The surface this binder covered on its target, a DUF664 domain-containing protein from Nocardioides, had two parts: a polar stretch carrying glutamates and a glutamine, and beside it a hydrophobic patch of tryptophan, phenylalanine and proline. The binder was a helical miniprotein of 80 residues.

Target sequence: MVTRAEPVPGLGEEAAHHAAYLRFLRETLLERCAALPVSEQRRPHVPSGWTPLELVDHVAHVERRWVVWGFLAEPVADPWGDWWQGDTATRWHVPEDRTLEDVAADLRSTAARTEELLATTPLETRAGTGGRFGAETGEQLPDLRWICFHLLQEYARHVGHLDVAVEVAGGPTGE

Starting binder: MTLKEQRDELVAQLSALVPKMQAMMKDRGDDDPANKKLLADHKEILDELEKIGDGSLTPEIIEKAKEIVKAMVQYVYFQD

Structure prediction before any mutation:
């Protein structure tokens, strides 16, 4: 029933606010999913068919695609591994042997990269090329600030979706 | 930048983006008419820019090409 406390005001620079809010939302997302029995983490609770675990895994892949593959331009294995690309549908999918613990470890590994960037890199710094982005991206090449706002909206939106799914599944309310 | 310099930069961008958009459409089985039109418009403007003489360049053709490049970049690099 009690929710995780929101970051306090007065953190100083914008980058510290991005880091604090992203951490708050990541840990909230993990905590909400963990509040369900494993069977319910893998069951859809809304008509659109995604499961709590699929949603958390999706957001973990989103951050890795934008930060590691995108901003840092480092290769990542299976960058779209959260998506089912077969002949039946394009939707989120988590393999049966992949657990919330596995997803959380991946998410936290990526989060450490994002937090280091926010501690060391001006927000106006453009993403590298050679990973997700080609040089021909030109003036549309995003900076760290844009990427962090994109991540903020992804996490905040999906925490809201997860809160509803957890409530429907008989878990605690998020508010 | 002059119109000539802008044309040369746009030609380089469009040339790099064609194979990437084609590969993405093929890999995803994308048959959306809007995306097919975008690719067709790209090929048309790239061909025009490559053939047009420096003295025939206009702000109108440059702006058209910029809009196509913007849309292709969004398709190729800014998908969820």
């Amino acid at each position: 029933m009690v929710t995780r406390a929101e970051p306090v005001p007065g953190l100083g620079e914008e980058a510290a606010h991005h880091a604090a809010y992203l951490r708050f939302l990541r840990e909230t997302l993990l905590e909400r999913c963990a509040a369900l029995p494993v069977s319910e983490q893998r069951r859809p609770h809304v008509p659109s068919g995604w499961t709590p675990l699929e949603l958390v895994d999706h957001v973990a892949h989103v951050e890795r695609r934008w930060v590691v593959w995108g901003f840092l331009a480092e290769p990542v294995a299976d960058p779209w591994g959260d998506w089912w690309q077969g002949d039946t549908a394009t939707r989120w999918h988590v393999p049966e042997d992949r657990t919330l613990e596995d997803v959380a470890a991946d998410l936290r590994s990526t989060a450490a990269r994002t937090e280091e960037l926010l501690a060391t890199t001006p927000l106006e710094t453009r993403a590298g090329t050679g990973g997700r982005f080609g040089a021909e991206t030109g003036e549309q090449l995003p900076d760290l600030r844009w990427i962090c706002f994109h991540l903020l909206q992804e996490y905040a939106r999906h925490v809201g979706h997860l809160d509803v799914a957890v409530e429907v599944a008989g878990g605690p309310t998020g508010e | 930048m002059t119109l000539k310099e802008q044309r040369d930069e746009l030609v380089a961008q469009l040339s790099a983006l064609v194979p990437k958009m084609q590969a993405m459409m093929k890999d995803r089985g994308d048959d959306d008419p809007a995306n097919k039109k975008l690719l067709a418009d790209h090929k048309e403007i790239l061909d025009e820019l490559e053939k047009i003489g420096d003295g025939s360049l206009t702000p109108e053709i440059i702006e058209k090409a910029k809009e196509i490049v913007k849309a292709m970049v969004q398709y190729v690099y800014f998908q969820d």

All structures and mutation effects here came from computation, and none was measured in an experiment.

At the start, the binder's helix 1 surrounded target Glu136 with Gln13, Ala16, Leu17 and Lys20. Helix 3 set Lys70, Val73 and Gln74 against target Gln140, and Tyr77 along the target segment from Arg132 to Thr137. In the binder's tail, Phe78 lay on the hydrophobic patch, followed by Gln79 and Asp80. Each step was made from, and compared with, the best design so far, called the reference.

Step 1 combined A16S, K70G and F78Y, and predicted binding was essentially unchanged, so the starting design remained the reference. Ser16 added a hydrogen bond to target Glu136, and Gly70 traded packing against target Gln140 for a backbone hydrogen bond. Tyr78 kept the hydrophobic contacts and also bonded to the Gln140 backbone. The extra polar contacts brought no net gain, perhaps because such groups already bond well to water.

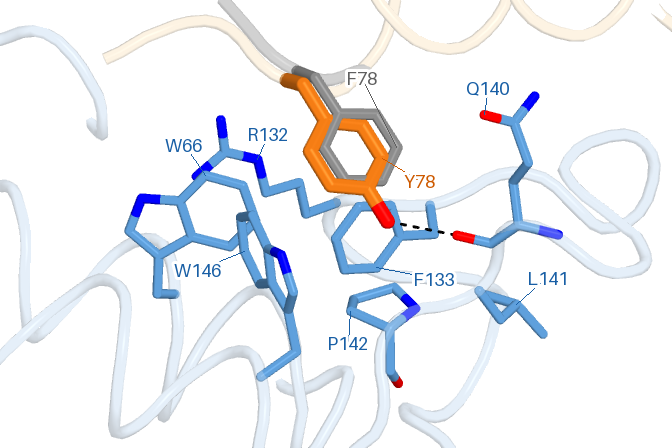
F78Y near target Trp66, Phe133, Gln140, Pro142 and Trp146, with the old side chain gray, the new one orange and target residues blue. Only one of the repeated predictions is pictured each time, with dashes for its possible hydrogen bonds; the text goes by what most predictions agree on, which may be fewer bonds.

In step 2, Q13E, K20L and F78L were expected to reduce affinity. No reliable bound structure emerged, so any explanation is inference. Leucine could not preserve Lys20's salt bridge to target Glu136, Glu13 would have put a negative charge near that same acid, and Leu78 offered the hydrophobic patch no ring.

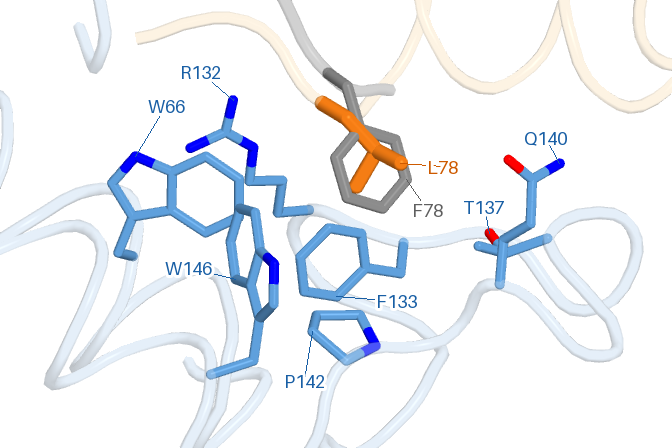
F78L with target Trp66, Phe133, Pro142 and Trp146.

V73L, Y77S and F78L, in step 3, gave what was expected to be a weaker binder. Its placement on the target was uncertain. Tyr77 had rested against target Arg132 and Phe133 while hydrogen bonding to Gly134 and Glu136, and serine was probably too short to do both jobs, although the two new leucines may have contributed.

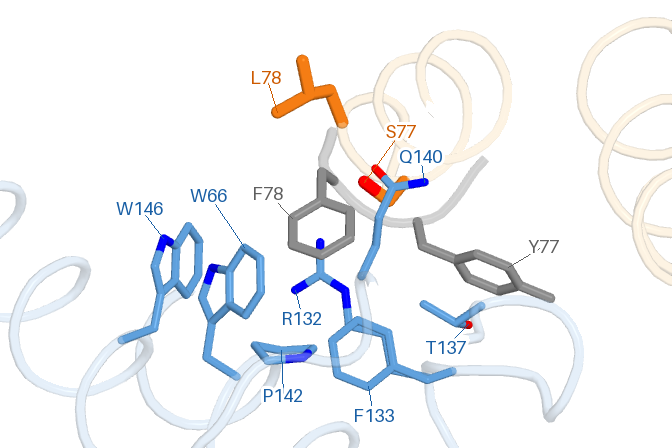
Y77S and F78L, overlaid on the reference pose, with target Trp66, Arg132, Phe133 and Trp146.

Step 4 paired K70M with Q79E, and predicted binding was greatly reduced. The complex could not be modelled with confidence. Lys70 had leaned on target Gln140, while Gln79 had bonded to target Arg132 through its backbone, which glutamate could also do. The old contacts therefore explained little, though the shift toward negative charge may have suited this acidic site poorly.

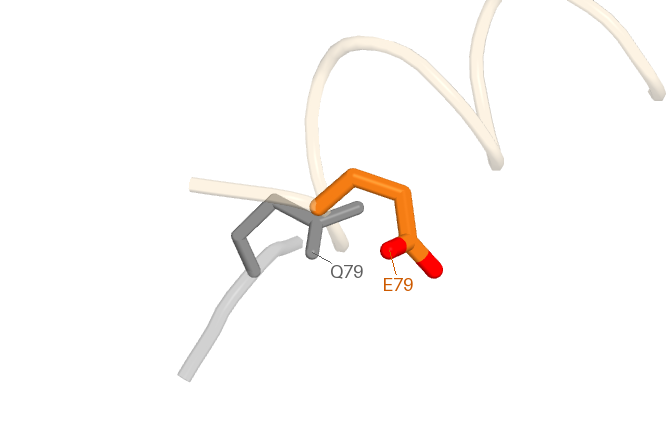
Q79E, overlaid on the reference pose, with no target residue near enough to be drawn.

With L17W, Y77I and F78L, the step 5 variant was expected to be a much weaker binder. It had no dependable docked arrangement. Both aromatic rings near the binder's end had given way to aliphatic groups, which suggested that hydrophobicity alone was not enough there. Tryptophan may also have crowded the spot where Leu17 had met target Glu136.

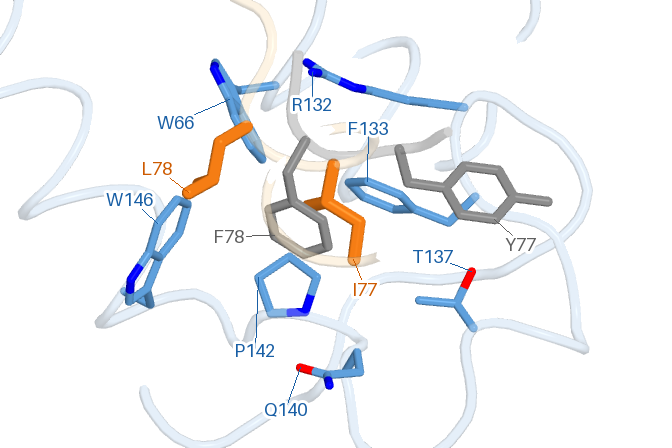
Y77I and F78L beside target Trp66, Arg132, Phe133 and Pro142.

Step 6 introduced G55D and K70R, which together were expected to enhance affinity. Binder loop position 55 made no lasting target contact before or after, and Arg70 lay against target Gln140 as lysine had. Binder Tyr77 even lost its contact with target Thr137, so the contacts did not account for the gain. Both mutations were carried into the new reference.

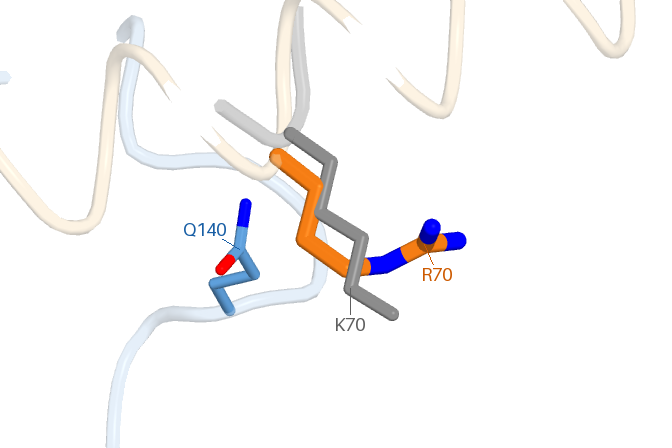
K70R next to target Gln140.

K20R and F78L followed in step 7, and predicted binding was reduced. Despite keeping the positive charge, Arg20 only grazed target Arg132 and Glu136, and the salt bridge was gone. Leu78 touched target Trp66, Gln140 and Pro142 but no longer Phe133 or Trp146, presumably covering less of the patch than a flat ring could. Among other shifts, binder Gln74 lost its hydrogen bond to Gln140, and the binder's Asp80 settled against target Trp80 and Trp83.

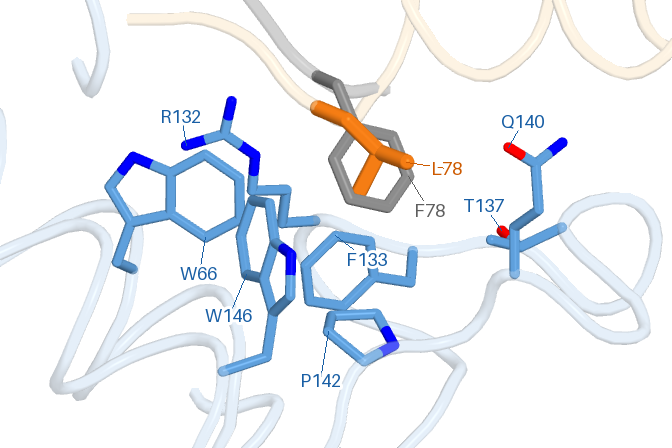
F78L among target Trp66, Phe133, Gln140, Pro142 and Trp146.

In step 8, V69G and Q79R were expected to reduce affinity sharply. No trustworthy complex was obtained. Val69 had only brushed target Gln140, but glycine may have loosened helix 3. Gln79 had sat against target Trp80 and bonded to Arg132, so arginine there might have brought two positive charges together.

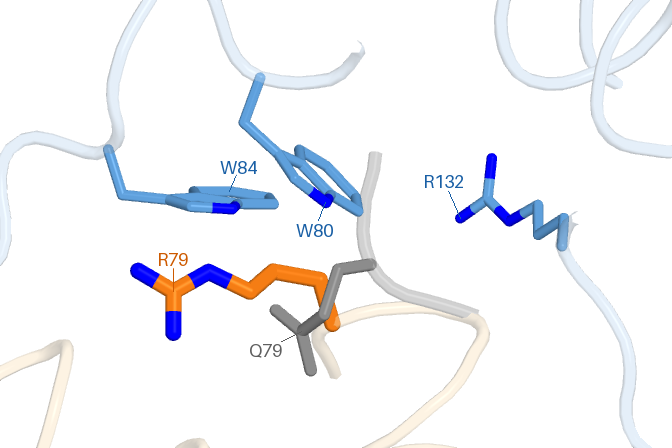
Q79R, overlaid on the reference pose, with target Trp80, Trp84 and Arg132.

Step 9 made K20N and R28Q, and the result was expected to be a far weaker binder. Its binding mode was unresolved. Binder Arg28 had held no steady contact in the reference, so the likelier cause was the short, neutral Asn20, which could not form a salt bridge with target Glu136.

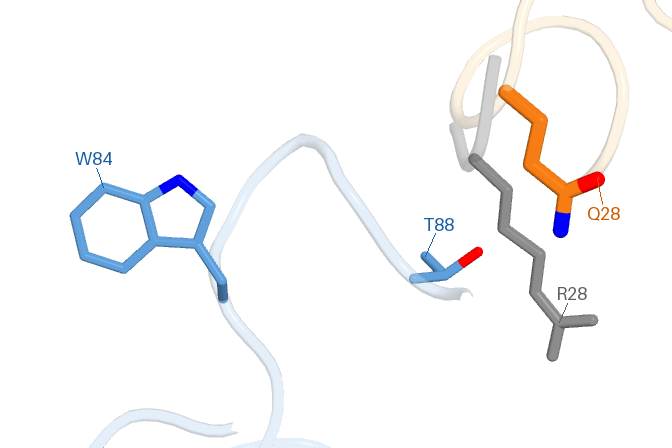
R28Q with target Trp84 and Thr88.

Q13R, A16I and R70T made up step 10, and predicted binding improved. Arg13 kept glutamine's hydrogen bond to the backbone of target Glu136, added another to that of Thr137, and formed a salt bridge with target Glu139. A long, positive side chain seemed well matched to this acidic stretch. Ile16 put a larger group against Glu136, Thr70 stayed against target Gln140 and gained a backbone hydrogen bond to it, and binder Asp80 bonded to target Trp66. Their separate shares were unknown, and all three mutations entered the reference.

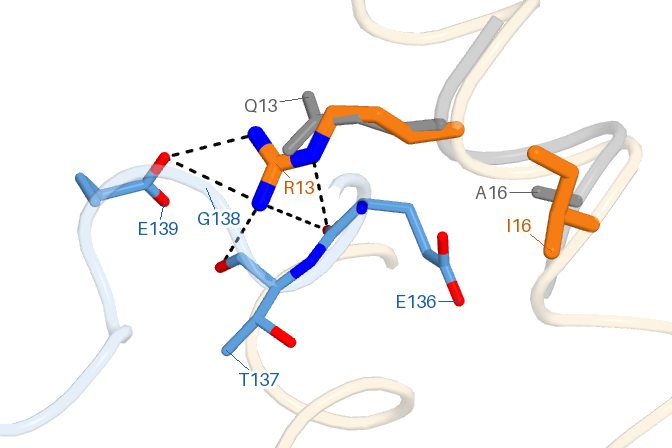
Q13R and A16I with target Glu136, Thr137, Gly138 and Glu139.

Step 11 brought D32N, H42G and V69L, and this design was expected to be a stronger binder. The contacts did not show why. Binder positions 32, in a loop, and 42, in helix 2, had no persistent target partner, and Leu69 skimmed target Gln140 just as valine had. An indirect effect on the binder's shape was possible. The three mutations were kept, making this the reference.

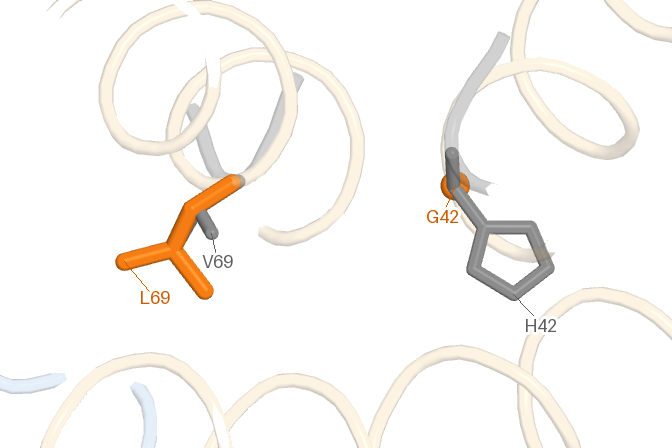
V69L and H42G, with no target residue within drawing range.

For I16W, Q74R and D80G, in step 12, predicted binding was strongly reduced. Trp16 still met target Glu136, but neighbouring binder Lys20 lost its salt bridge, possibly displaced by the large ring. Arg74 hardly reached target Gln140, where glutamine had made a hydrogen bond, and binder Thr70 lost its bond there too. Gly80 made backbone bonds to target Arg65 and Arg132 but lacked aspartate's bond to target His150. Removing the like charge near target Glu154 evidently did not offset these losses.

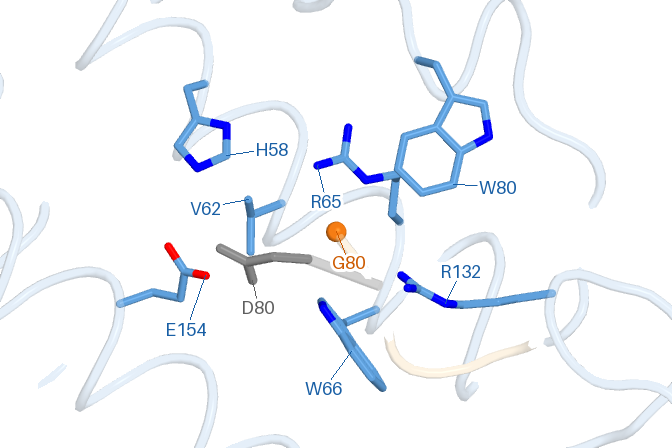
D80G with target Arg65, Trp66, Arg132 and Glu154.

The step 13 mutations, R13Q, D27E and T70Y, were expected to reduce affinity greatly. Gln13 held on to target Glu136 but gave up the bond to Thr137 and the salt bridge to Glu139. Tyr70 rested on target Gln140 without the backbone hydrogen bond, and binder position 27 stayed out of steady contact. This undid most of the bonds gained in step 10, supporting their value without isolating any one.

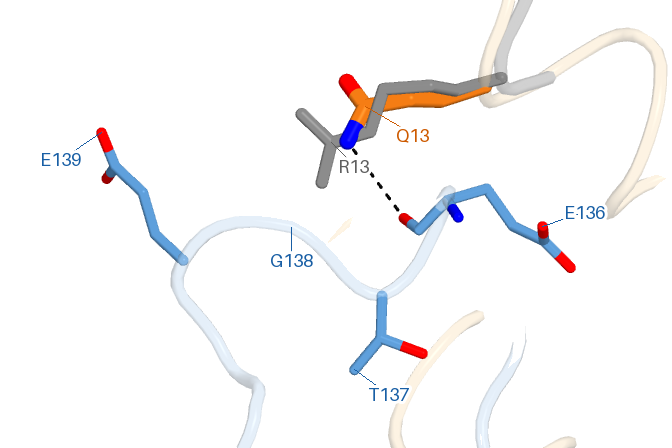
R13Q beside target Glu136, Thr137 and Glu139.

Step 14 tried D27N, A34E and G53D, which left predicted binding about the same and the reference in place. None of these binder positions engaged the target consistently with either side chain, which probably explained why their charges could change with so little effect.

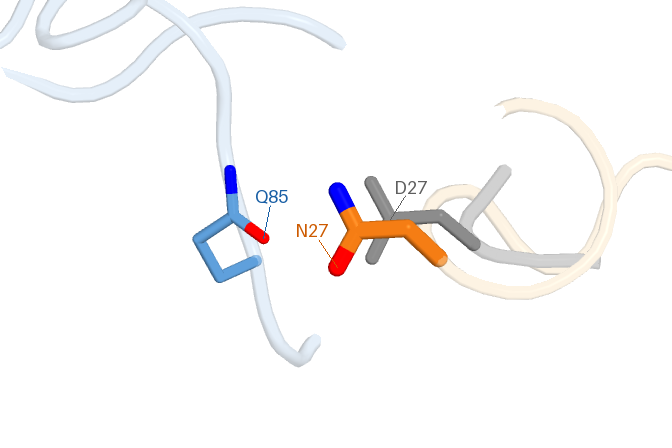
D27N with target Gln85.

Carrying K20H and Q79L, the design in step 15 was expected to be a weaker binder. Histidine, shorter than lysine and mostly uncharged, lost the link to target Glu136. Leu79 preserved both the contact with target Trp80 and the backbone bond to Arg132, so the missing salt bridge was the more plausible cause. A new hydrogen bond from binder Arg28 to target Thr88 did not make up the difference.

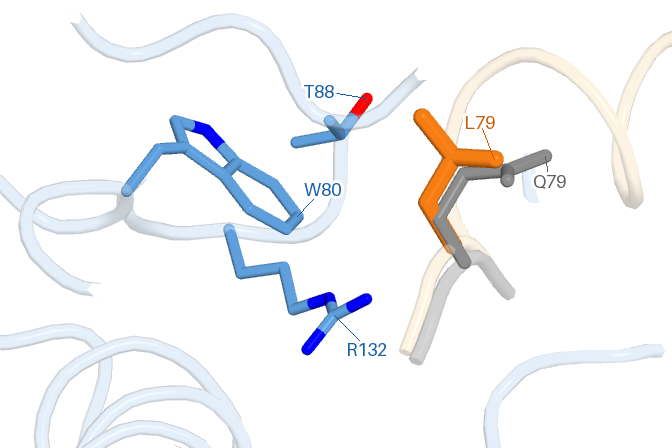
Q79L with target Trp80, Thr88 and Arg132.

In step 16, D27N, G53D and T70R were expected to make little difference to affinity, and they were not kept. Asn27 and Asp53 again had no stable partner on the target. Arg70 retained threonine's packing and backbone bond to target Gln140, suggesting that either residue could serve. Binder Gln74 lost its hydrogen bond to Gln140 at no evident net cost.

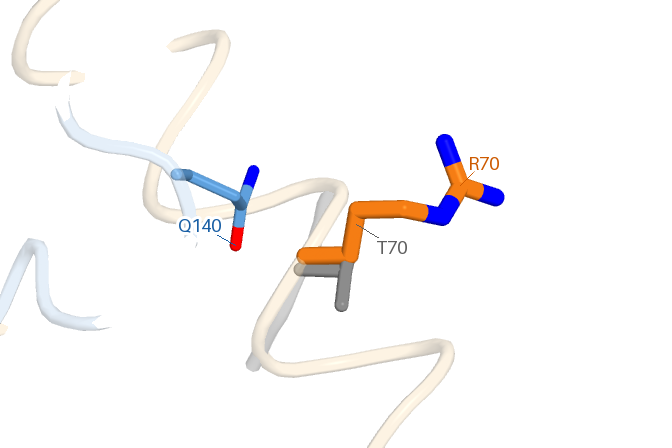
T70R next to target Gln140.

Step 17 combined R13Q, V73A and Q79E, and predicted binding was severely reduced. With no convincing bound model, only the old contacts offered clues. Gln13 could not form the salt bridge to target Glu139, Ala73 would have filled less space against target Thr137 and Gln140, and Glu79 added negative charge, as it had in step 4.

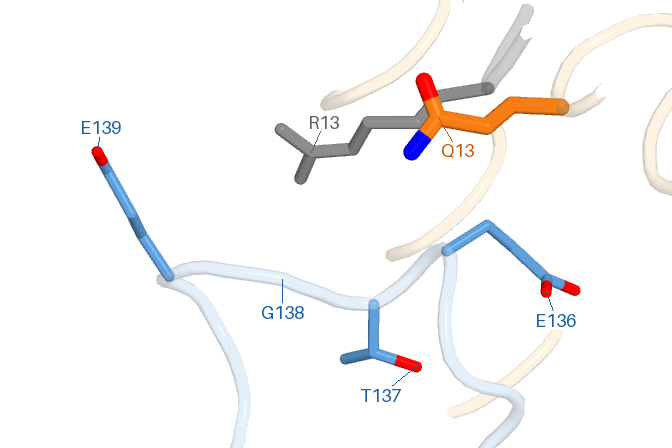
R13Q with the target segment from Glu136 to Glu139.

L17I, L69W and Q74Y, in step 18, were expected to reduce affinity by a wide margin. The variant could not be placed reliably. Two bulky rings near target Gln140 may have kept helix 3 from seating, and the branched Ile17 may have fitted differently against target Glu136.

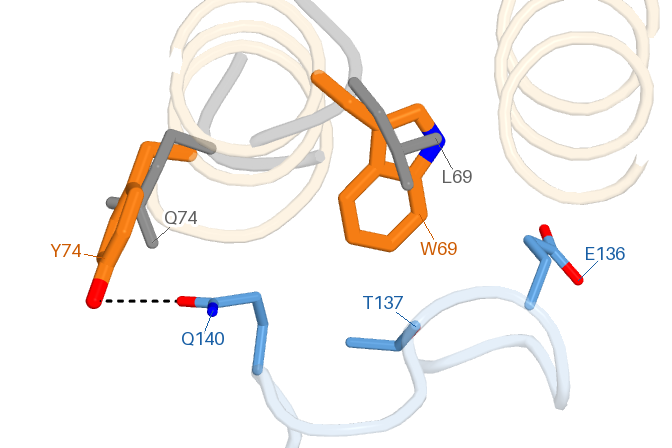
L69W and Q74Y with target Glu136, Thr137 and Gln140.

The best design overall was the one from step 11, which was expected to be a much stronger binder than the start. It carried Q13R, A16I, D32N, H42G, G55D, V69L and K70T, the last reached by way of arginine.

Final binder: MTLKEQRDELVARLSILVPKMQAMMKDRGDDNPANKKLLADGKEILDELEKIGDDSLTPEIIEKAKEILTAMVQYVYFQD

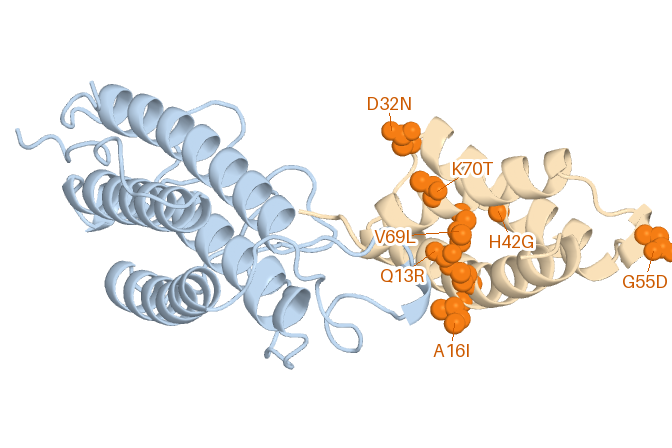
The whole final complex, with the target pale blue, the binder pale orange and side chains that differ from the start as orange spheres.

Taken together, the predictions favored positive charges of the right reach on binder helix 1: Arg13 for target Glu139 and the nearby backbone, and Lys20 for target Glu136, with Ile16 and Leu17 alongside. Every variant that replaced Lys20 fared worse, even with arginine. On helix 3 they favored Val73 and Gln74 facing target Gln140, with threonine or arginine at binder position 70. Near the binder's end they favored two aromatic rings, Tyr77 along target Arg132 to Glu136 and Phe78 on target Trp66, Phe133, Pro142 and Trp146, where tyrosine also appeared acceptable. Binder Gln79 and Asp80 completed the interface with bonds to target Arg132, Arg65 and His150.

Because mutations always came in groups, the warnings are patterns and not isolated effects. In the binder, the predictions argued against losing the ring at 77 or 78, giving up either salt bridge, placing a charge of either sign at 79, and crowding target Glu136 or Gln140 with large aromatics at positions 16, 17, 69, 70 or 74.